# Mutating an antibody Fv against the chaperone NapD

The target is the chaperone NapD from Thalassotalea.

Target sequence: MNNVEYHVASFVAHVMPEDIDELSELINLQQGGQVHAVSEDGKIVFTIEASSHKAVDHLIAPIQIHKKVMSLSPVYHQYLNEQQAS

Starting Fv, numbered sequentially along each chain: VH: EVQLQQSGAELVKPGASVKLSCKASGYTLTSGVIYWVKQRPGQGPEWIGEIVAKFDLEKFNEKFKSKATLTVDKSSSTAYIQLSSLTSEDSAVYYCSSGPLKNLGGGRFEYWGQGTTLTVSS VL: DVVMTQTPKFLLVSAGDRVTITCKASQSVDDFLAWYQQKPGQSPKLLIYYADKRFTGVPDRFTGSGYGTDFTFTISAVQAEDLAVYFCQQSLDYPYTFGGGTKLEIK

This is the structural model for those sequences.
Amino acid sequence: MNNVEYHVASFVAHVMPEDIDELSELINLQQGGQVHAVSEDGKIVFTIEASSHKAVDHLIAPIQIHKKVMSLSPVYHQYLNEQQAS
Amino acid sequence: EVQLQQSGAELVKPGASVKLSCKASGYTLTSGVIYWVKQRPGQGPEWIGEIVAKFDLEKFNEKFKSKATLTVDKSSSTAYIQLSSLTSEDSAVYYCSSGPLKNLGGGRFEYWGQGTTLTVSS
Amino acid sequence: DVVMTQTPKFLLVSAGDRVTITCKASQSVDDFLAWYQQKPGQSPKLLIYYADKRFTGVPDRFTGSGYGTDFTFTISAVQAEDLAVYFCQQSLDYPYTFGGGTKLEIK
Repeated sequence: MNNVEYHVASFVAHVMPEDIDELSELINLQQGGQVHAVSEDGKIVFTIEASSHKAVDHLIAPIQIHKKVMSLSPVYHQYLNEQQAS
Repeated sequence: EVQLQQSGAELVKPGASVKLSCKASGYTLTSGVIYWVKQRPGQGPEWIGEIVAKFDLEKFNEKFKSKATLTVDKSSSTAYIQLSSLTSEDSAVYYCSSGPLKNLGGGRFEYWGQGTTLTVSS
Repeated sequence: DVVMTQTPKFLLVSAGDRVTITCKASQSVDDFLAWYQQKPGQSPKLLIYYADKRFTGVPDRFTGSGYGTDFTFTISAVQAEDLAVYFCQQSLDYPYTFGGGTKLEIK
């Protein structure tokens, strides 16, 4: 009856260079959040792994609304179902 | 151990404002989330909102956005909720609760204060 | 808002009985579901989070299960001290919402 999905979504956040560490910490605190790369001009590349589209949206919300985040751009969103879920 | 000590019961008149406090011990306010919850007799709790002091983030239930103001004083390890334009519908027990910094609390109300009873009566 | 509907609203049981409480969400909350115990005159206490994980210090007799919209909370052998109201709560959608509660009384 329950359909368990596994989602991976990628994002690029743009912050001021001096805010990279703070926003990277915020992202890494999210369950399933992981920073993969940062650039010197303030780009943070990260992924969110979660159980549904809604769960991804919930986990990125605090990053989206953070006053130091100038932009947040999705890159791609991929998912698959677990075999034991129906 | 995390302990949350809330201010004493309040009896106030309609139209007034009140400020309730929640003092944390064994816990640094920047190491987690503080939630505020309203509970009327015979009803389930209602989430009012939350504050994540480390990142200056707050979120409100839209139902309470114009009613409640959330603040923290990091130096005294105390969180506050101010309730304005009080009516009898605001009579309830108000709880503060703490959650972990991981996942910005994740809606996990791990430790609870003892609650503050607010009675709004003419 | 996600509506959390608990059944039953009231249980009267004997010590040692197995208790089952259900919680239905109006839309999927994945496994973002918690259970709380509130004894008379006390604040709530967290028992179960993420549908099936026991919080620190919670006895084995308390278990949870479910995913999506249908969740179950079980007390395997009720003790007199378990007299309380039990609430479910979802944390996938804002606003976070609680069930209306299930009052458990012991004969």

Every structure and outcome here is a computational prediction, with nothing measured in a laboratory.

## Heavy Gly99Ala/Asn103Asp

Q: What do Gly99Ala and Asn103Asp do together in heavy CDR-H3?

A: Predicted binding is stronger, and both mutations are carried forward. Neither glycine nor alanine at heavy 99 steadily touches the target. Heavy Asp103, like the asparagine, hydrogen-bonds to the backbones of target Leu29 and Gln31 and packs against Gln31. These unchanged contacts do not explain the gain, and neither mutation can be credited alone.

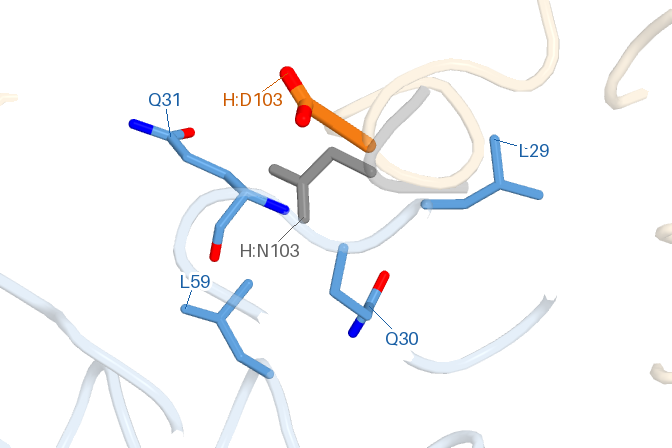
Heavy Asn103Asp near target Leu29, Gln30 and Gln31, with the old side chain gray, the new one orange and the target's residues blue. Dashes in these pictures mark polar contacts in a single prediction; the discussion ignores those that don't recur across predictions.

## Heavy Lys54Tyr/Glu58Met

Q: How does CDR-H2 respond to heavy Lys54Tyr/Glu58Met?

A: Predicted binding is much weaker. Heavy Lys54 forms a salt bridge with Glu25 on a target helix. Tyrosine hydrogen-bonds and packs there, but offers no complementary charge. Heavy Glu58 only grazes target Ile65, and methionine finds no steady contact. Light Gln27 also loses its hydrogen bond to target Lys54.

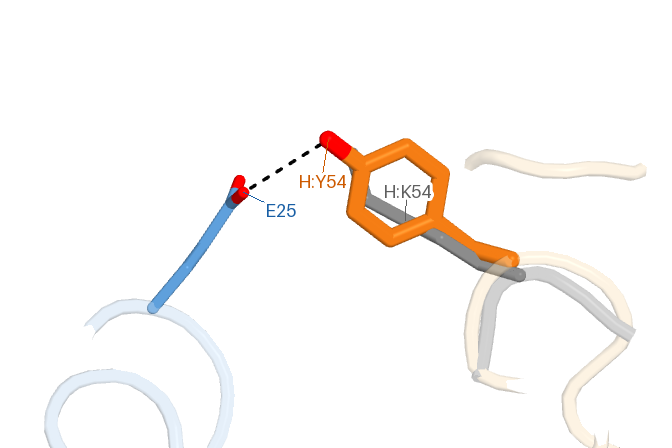
Heavy Lys54Tyr beside target Glu25.

## Heavy Lys54Tyr/Glu58Ile

Q: What if heavy Lys54Tyr is paired with Glu58Ile instead?

A: Predicted binding is weaker than for the best design so far. Tyrosine again replaces the salt bridge with a hydrogen bond and packing, while heavy Ile58 grazes target Ile65. Light Tyr67 gains packing on target Asn3, but hydrogen bonds from heavy Asp103 to target Leu29 and from light Gln27 to target Lys54 disappear. Both tyrosine mutants suggest that target Glu25 prefers a positive partner, though both also remove heavy Glu58.

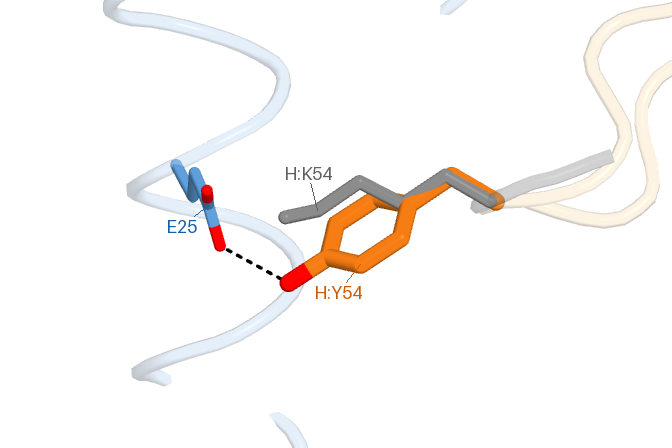
Heavy Lys54Tyr, from the mutant with Glu58Ile, beside target Glu25.

## Heavy Arg108His

Q: Does heavy Arg108His in CDR-H3 make a difference?

A: Predicted binding is about the same, so the arginine stays. Neither residue holds a target contact, which may explain the tolerance. Elsewhere, heavy Leu104 gains a backbone hydrogen bond with target Gln31 and light Leu92 packs on target His58, without evident benefit.

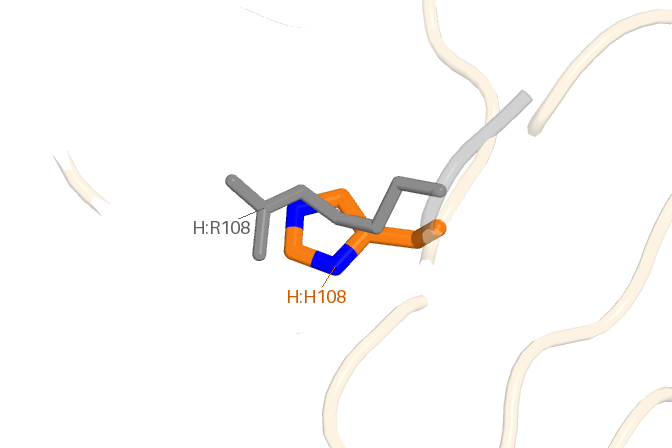
Heavy Arg108His, with no target residue close enough to draw.

## Heavy Phe55Tyr

Q: What follows when heavy Phe55Tyr adds a hydroxyl to CDR-H2?

A: The mutation weakens predicted binding. Heavy Phe55 lies against target Glu22, Glu25, Leu26 and Leu29, and its backbone hydrogen-bonds to target His66. Tyrosine keeps most of this but trades packing on Glu25 for a hydrogen bond. That bond may not repay the cost of drawing a hydroxyl out of water onto a partly hydrophobic surface.

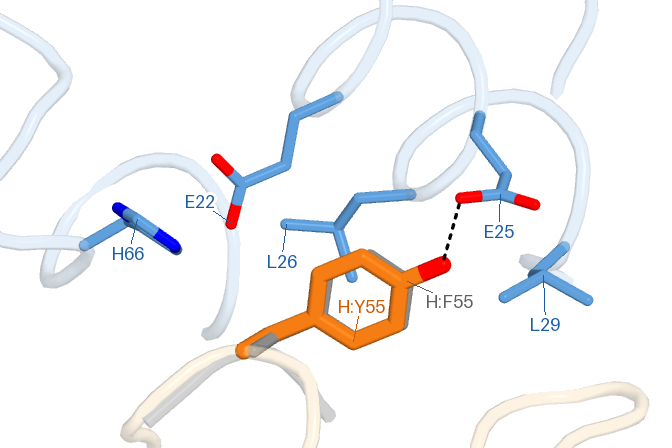
Heavy Phe55Tyr among target Glu22, Glu25, Leu26, Leu29 and His66.

## Heavy Asp103Leu/light Tyr94Gln

Q: How does heavy Asp103Leu in CDR-H3 fare with light Tyr94Gln in CDR-L3?

A: Predicted binding is far weaker, and no reliable complex emerges. Leucine's side chain cannot hydrogen-bond to the backbone of target Gln31 as heavy Asp103 does, and glutamine lacks the ring that light Tyr94 rests on target His58. Either loss could be responsible.

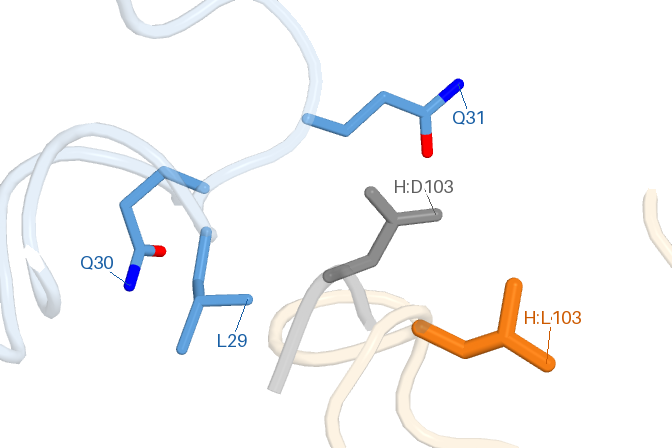
Heavy Asp103Leu near target Leu29, Gln30 and Gln31.

## Light Asp30Leu/Ser91Asp

Q: What is the effect of light Asp30Leu in CDR-L1 with Ser91Asp in CDR-L3?

A: The pair makes predicted binding much weaker and leaves the binding pose uncertain. Light Asp30 hydrogen-bonds to Ser51 and Ser52 in a target loop, which a leucine side chain cannot do. Light Ser91 bonds to target His58 through its backbone, and a larger, charged aspartate might disturb that arrangement.

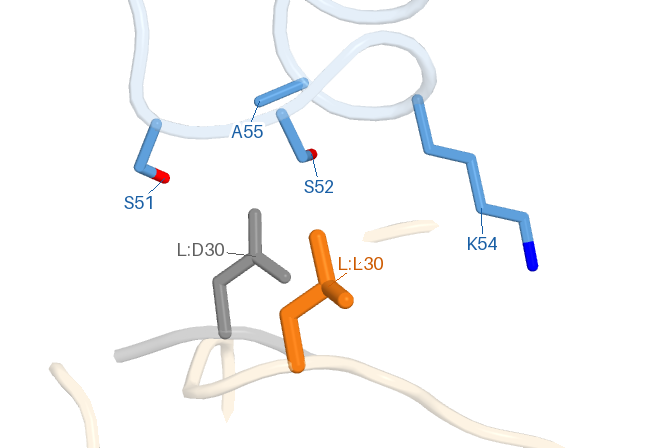
Light Asp30Leu near target Ser51, Ser52, Lys54 and Ala55.

## Heavy Asp103Asn/light Ser91Gly

Q: What happens when heavy Asp103Asn restores the original residue alongside light Ser91Gly?

A: Predicted binding is essentially unchanged, and neither mutation is kept. Light Gly91 preserves the backbone hydrogen bond to target His58, so the serine side chain seems dispensable. Heavy Asn103 makes no steady contact here, while light Leu92 gains packing on target His58. Either the changes offset each other or the contacts at heavy 103 contribute little.

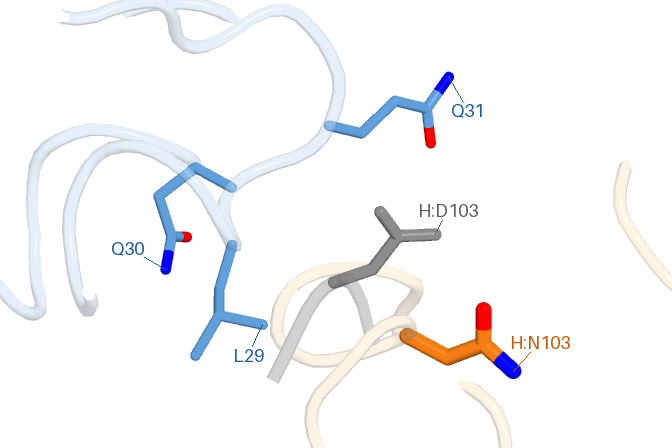
Heavy Asp103Asn near target Leu29, Gln30 and Gln31.

## Heavy Val52Ile

Q: What does the extra carbon of heavy Val52Ile do in CDR-H2?

A: It gives stronger predicted binding, and this mutant becomes the best design so far. Neither residue steadily touches the target, so contacts offer no explanation. Isoleucine might better support the loop carrying heavy Lys54, Phe55 and Leu57.

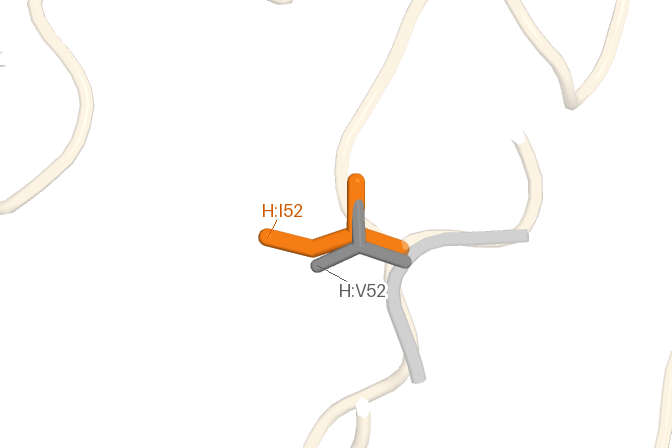
Heavy Val52Ile, with no target residue near enough to show.

## Light Leu92Phe/Tyr96Trp

Q: How does CDR-L3 take the larger side chains of light Leu92Phe/Tyr96Trp?

A: Predicted binding becomes far weaker, with no dependable pose. Light Leu92 packs on target Lys54 and Ala55 and bonds through its backbone to His58, against which light Tyr96 also rests. Bigger rings may crowd this target helix, though the two effects cannot be separated.

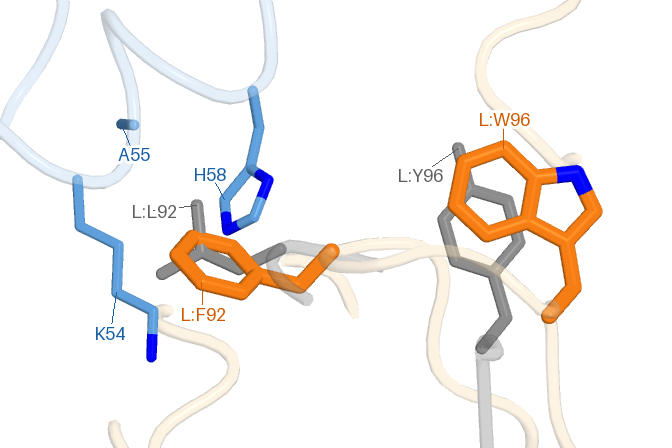
Light Leu92Phe/Tyr96Trp beside target Lys54, Ala55 and His58.

## Heavy Leu101Phe/light Leu92Gln

Q: What comes of heavy Leu101Phe in CDR-H3 together with light Leu92Gln?

A: Much weaker binding is predicted, and the Fv cannot be placed with confidence. Phenylalanine adds bulk where heavy Leu101 meets target Leu29. Glutamine puts a polar amide where light Leu92 covers target Lys54 and Ala55. Light 92 may need both leucine's size and its hydrophobicity, but neither replacement there is tested alone.

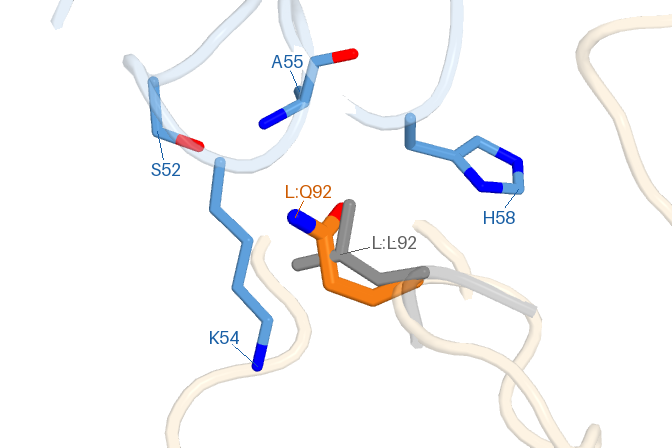
Light Leu92Gln, laid onto the earlier design's pose, near target Ser52, Lys54, Ala55 and His58.

## Light Asp30Tyr/Tyr94Arg

Q: Where does light Asp30Tyr/Tyr94Arg leave the design?

A: Predicted binding is far weaker, and the pose is unresolved. Tyrosine, like leucine earlier, removes the compact carboxylate that bonds to target Ser51 and Ser52. Arginine, like glutamine earlier, removes the ring against target His58. The pattern suggests that light Asp30, Tyr94 or both matter.

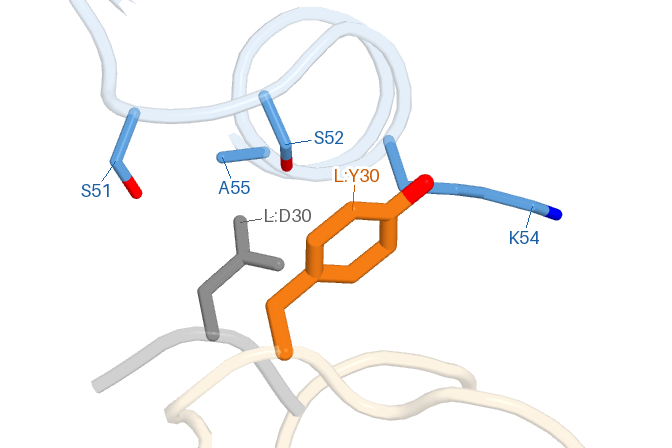
Light Asp30Tyr near target Ser51, Ser52, Lys54 and Ala55.

## Heavy Leu57Phe/light Tyr96Asp

Q: What results from heavy Leu57Phe in CDR-H2 and light Tyr96Asp in CDR-L3?

A: This mutant has much weaker predicted binding and no trustworthy pose. Heavy Leu57 nestles against target Leu26, Ile65 and His66, where a rigid ring may fit poorly. Aspartate at light 96 replaces the aromatic surface against target His58 with a small charged group.

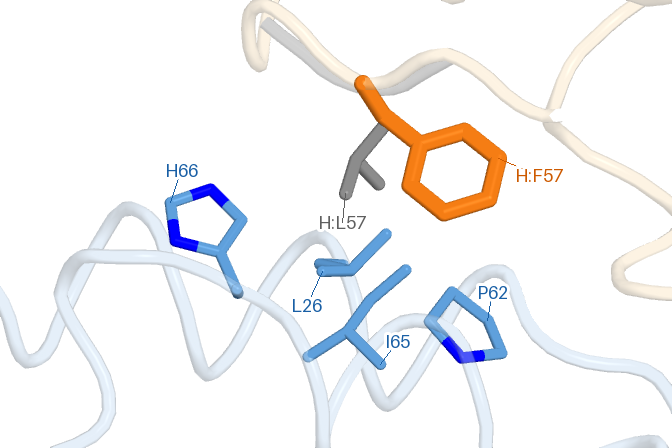
Heavy Leu57Phe, laid onto the earlier design's pose, among target Leu26, Pro62, Ile65 and His66.

## Heavy Phe55Ile/light Ser28Tyr

Q: How does heavy Phe55Ile combine with light Ser28Tyr in CDR-L1?

A: Predicted binding turns far weaker, without a convincing complex. Isoleucine is hydrophobic, but probably cannot span the target helix from Glu22 to Leu29 as the ring of heavy Phe55 does. Light Ser28 only brushes target Lys54, yet a bulky tyrosine there could also interfere.

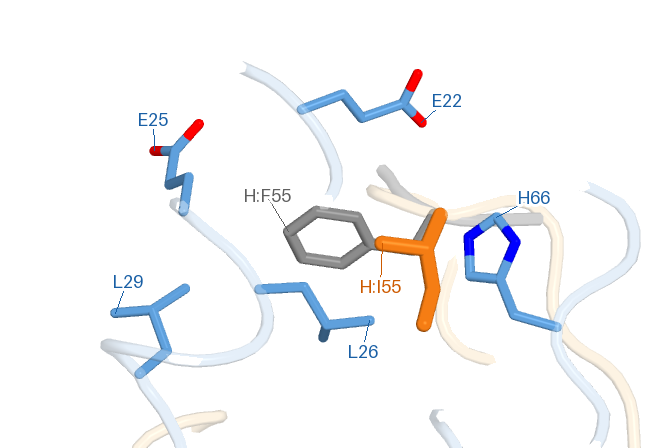
Heavy Phe55Ile among target Glu22, Glu25, Leu26, Leu29 and His66.

## Heavy Asp56Glu/Leu57Arg

Q: What do the neighbouring CDR-H2 mutations heavy Asp56Glu/Leu57Arg do?

A: They make predicted binding much weaker and leave the pose in doubt. Heavy Asp56 forms a salt bridge with target Lys67, and glutamate keeps the charge but changes its reach. Arginine looks the likelier problem, since it brings a charge to the hydrophobic surface of target Leu26 and Ile65, but this remains an inference.

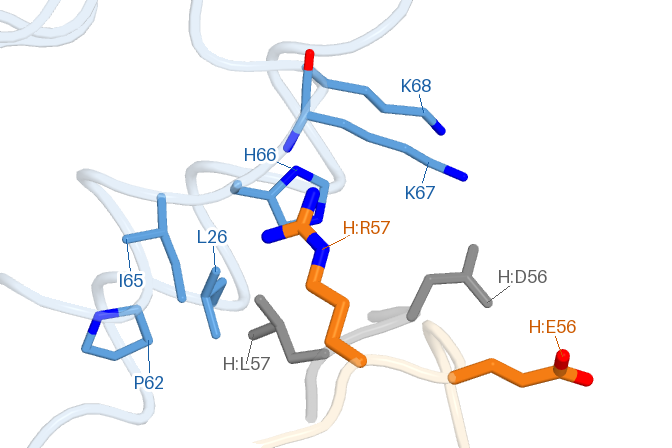
Heavy Asp56Glu/Leu57Arg, laid onto the earlier design's pose, near target Leu26, Ile65, His66 and Lys67.

## Heavy Ala53Pro/light Lys53Asn

Q: What is the outcome of heavy Ala53Pro in CDR-H2 with light Lys53Asn in CDR-L2?

A: Predicted binding is stronger, and both mutations join the best design so far. Neither position has a steady target contact before or after, leaving the gain unexplained. Proline might stiffen CDR-H2, and asparagine removes a positive charge, but either could account for the result.

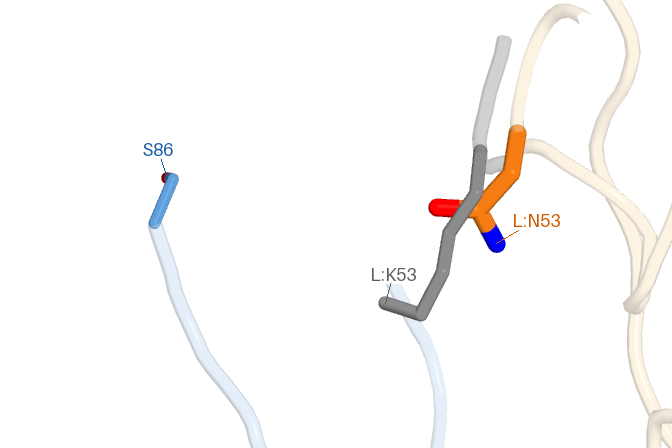
Light Lys53Asn near target Ser86.

## Heavy Phe55Leu/Leu57Ile

Q: How do the hydrophobic swaps heavy Phe55Leu/Leu57Ile fare?

A: Far weaker binding is predicted, with no credible pose. Leucine at heavy 55 gives up the flat ring on the target helix, and isoleucine at heavy 57 moves a branch toward the backbone, which could alter the fit against target Leu26, Ile65 and His66. Hydrophobicity apparently is not enough without the matching shape.

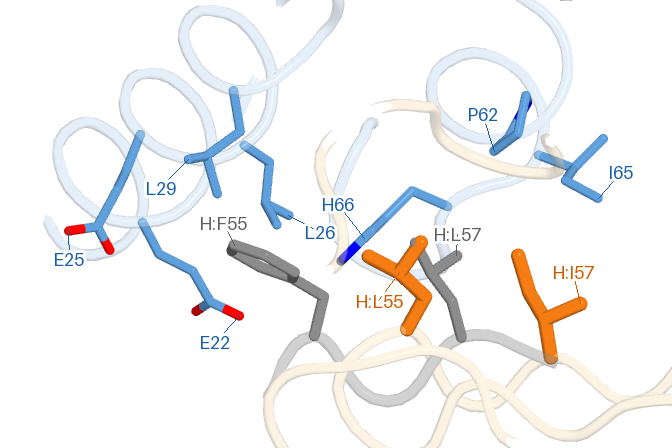
Heavy Phe55Leu/Leu57Ile near target Glu22, Glu25, Leu26, Leu29, Ile65 and His66.

## Heavy Leu104Ala

Q: What does shortening a CDR-H3 side chain with heavy Leu104Ala do?

A: Predicted binding is much weaker. Heavy Leu104 packs on target Leu26, Leu29, Gln30 and Pro62, whereas alanine holds none of these contacts. Heavy Asp103 also loses its backbone bond to target Leu29 and its packing on Gln31, and light Gln27 releases target Lys54. New contacts from heavy Leu57 to target Pro62 and from heavy Gly105 to target His58 do not compensate. The leucine appears to anchor CDR-H3 between target helices.

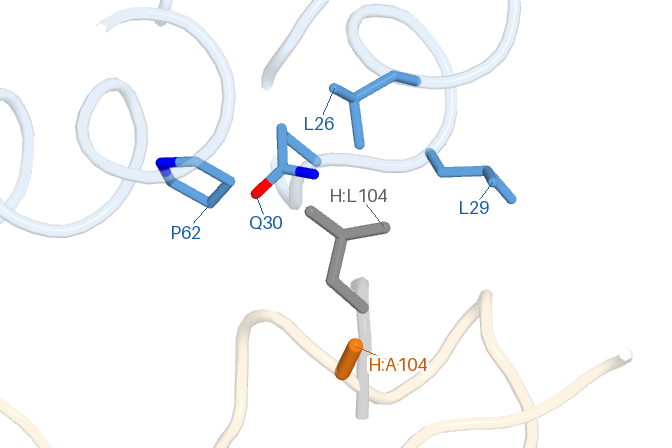
Heavy Leu104Ala among target Leu26, Leu29, Gln30 and Pro62.

## The resulting design and what NapD wants

The best design overall carries heavy Val52Ile/Ala53Pro/Gly99Ala/Asn103Asp and light Lys53Asn. Its predicted binding is much stronger than that of the starting Fv, and its interface is modelled with confidence.

Final sequence: VH: EVQLQQSGAELVKPGASVKLSCKASGYTLTSGVIYWVKQRPGQGPEWIGEIIPKFDLEKFNEKFKSKATLTVDKSSSTAYIQLSSLTSEDSAVYYCSSAPLKDLGGGRFEYWGQGTTLTVSS VL: DVVMTQTPKFLLVSAGDRVTITCKASQSVDDFLAWYQQKPGQSPKLLIYYADNRFTGVPDRFTGSGYGTDFTFTISAVQAEDLAVYFCQQSLDYPYTFGGGTKLEIK

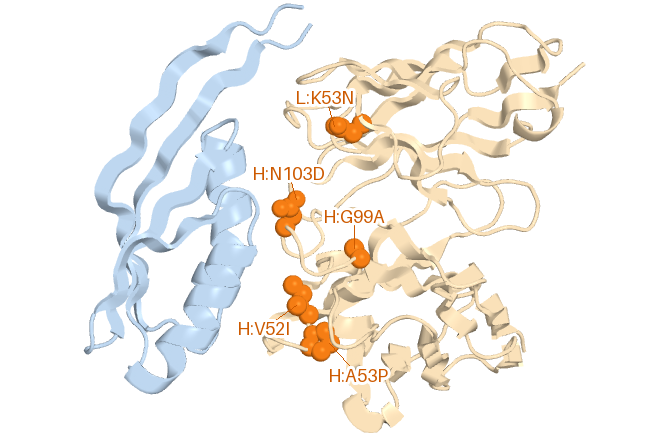
The whole final complex, with the target pale blue, the binder pale orange and side chains that differ from the start as orange spheres.

On the heavy chain, the predictions favor closely fitted hydrophobic side chains over target Leu26, Leu29, Pro62 and Ile65. Single mutations give the clearest support to a leucine at heavy 104 and a plain aromatic ring at heavy 55. Paired mutations suggest keeping heavy Leu57 and Leu101, a positive charge at heavy 54 for target Glu25, and a small polar residue at heavy 103 beside target Gln31.

On the light chain, they favor Asp30 against target Ser51 and Ser52, Leu92 against target Lys54 and Ala55, and Tyr94 and Tyr96 around target His58, although this evidence also comes from pairs. Light Asp93 forms a salt bridge with target Lys54 and light Tyr50 hydrogen-bonds to target Gln31, but neither is tested.

The predictions discourage shrinking the hydrophobic anchors, enlarging or charging the fitted leucines, and replacing the carboxylate at light 30 with a larger, uncharged side chain. They favor preserving these contacts and making modest changes around them, since most of the retained mutations lie at positions with no steady target contact.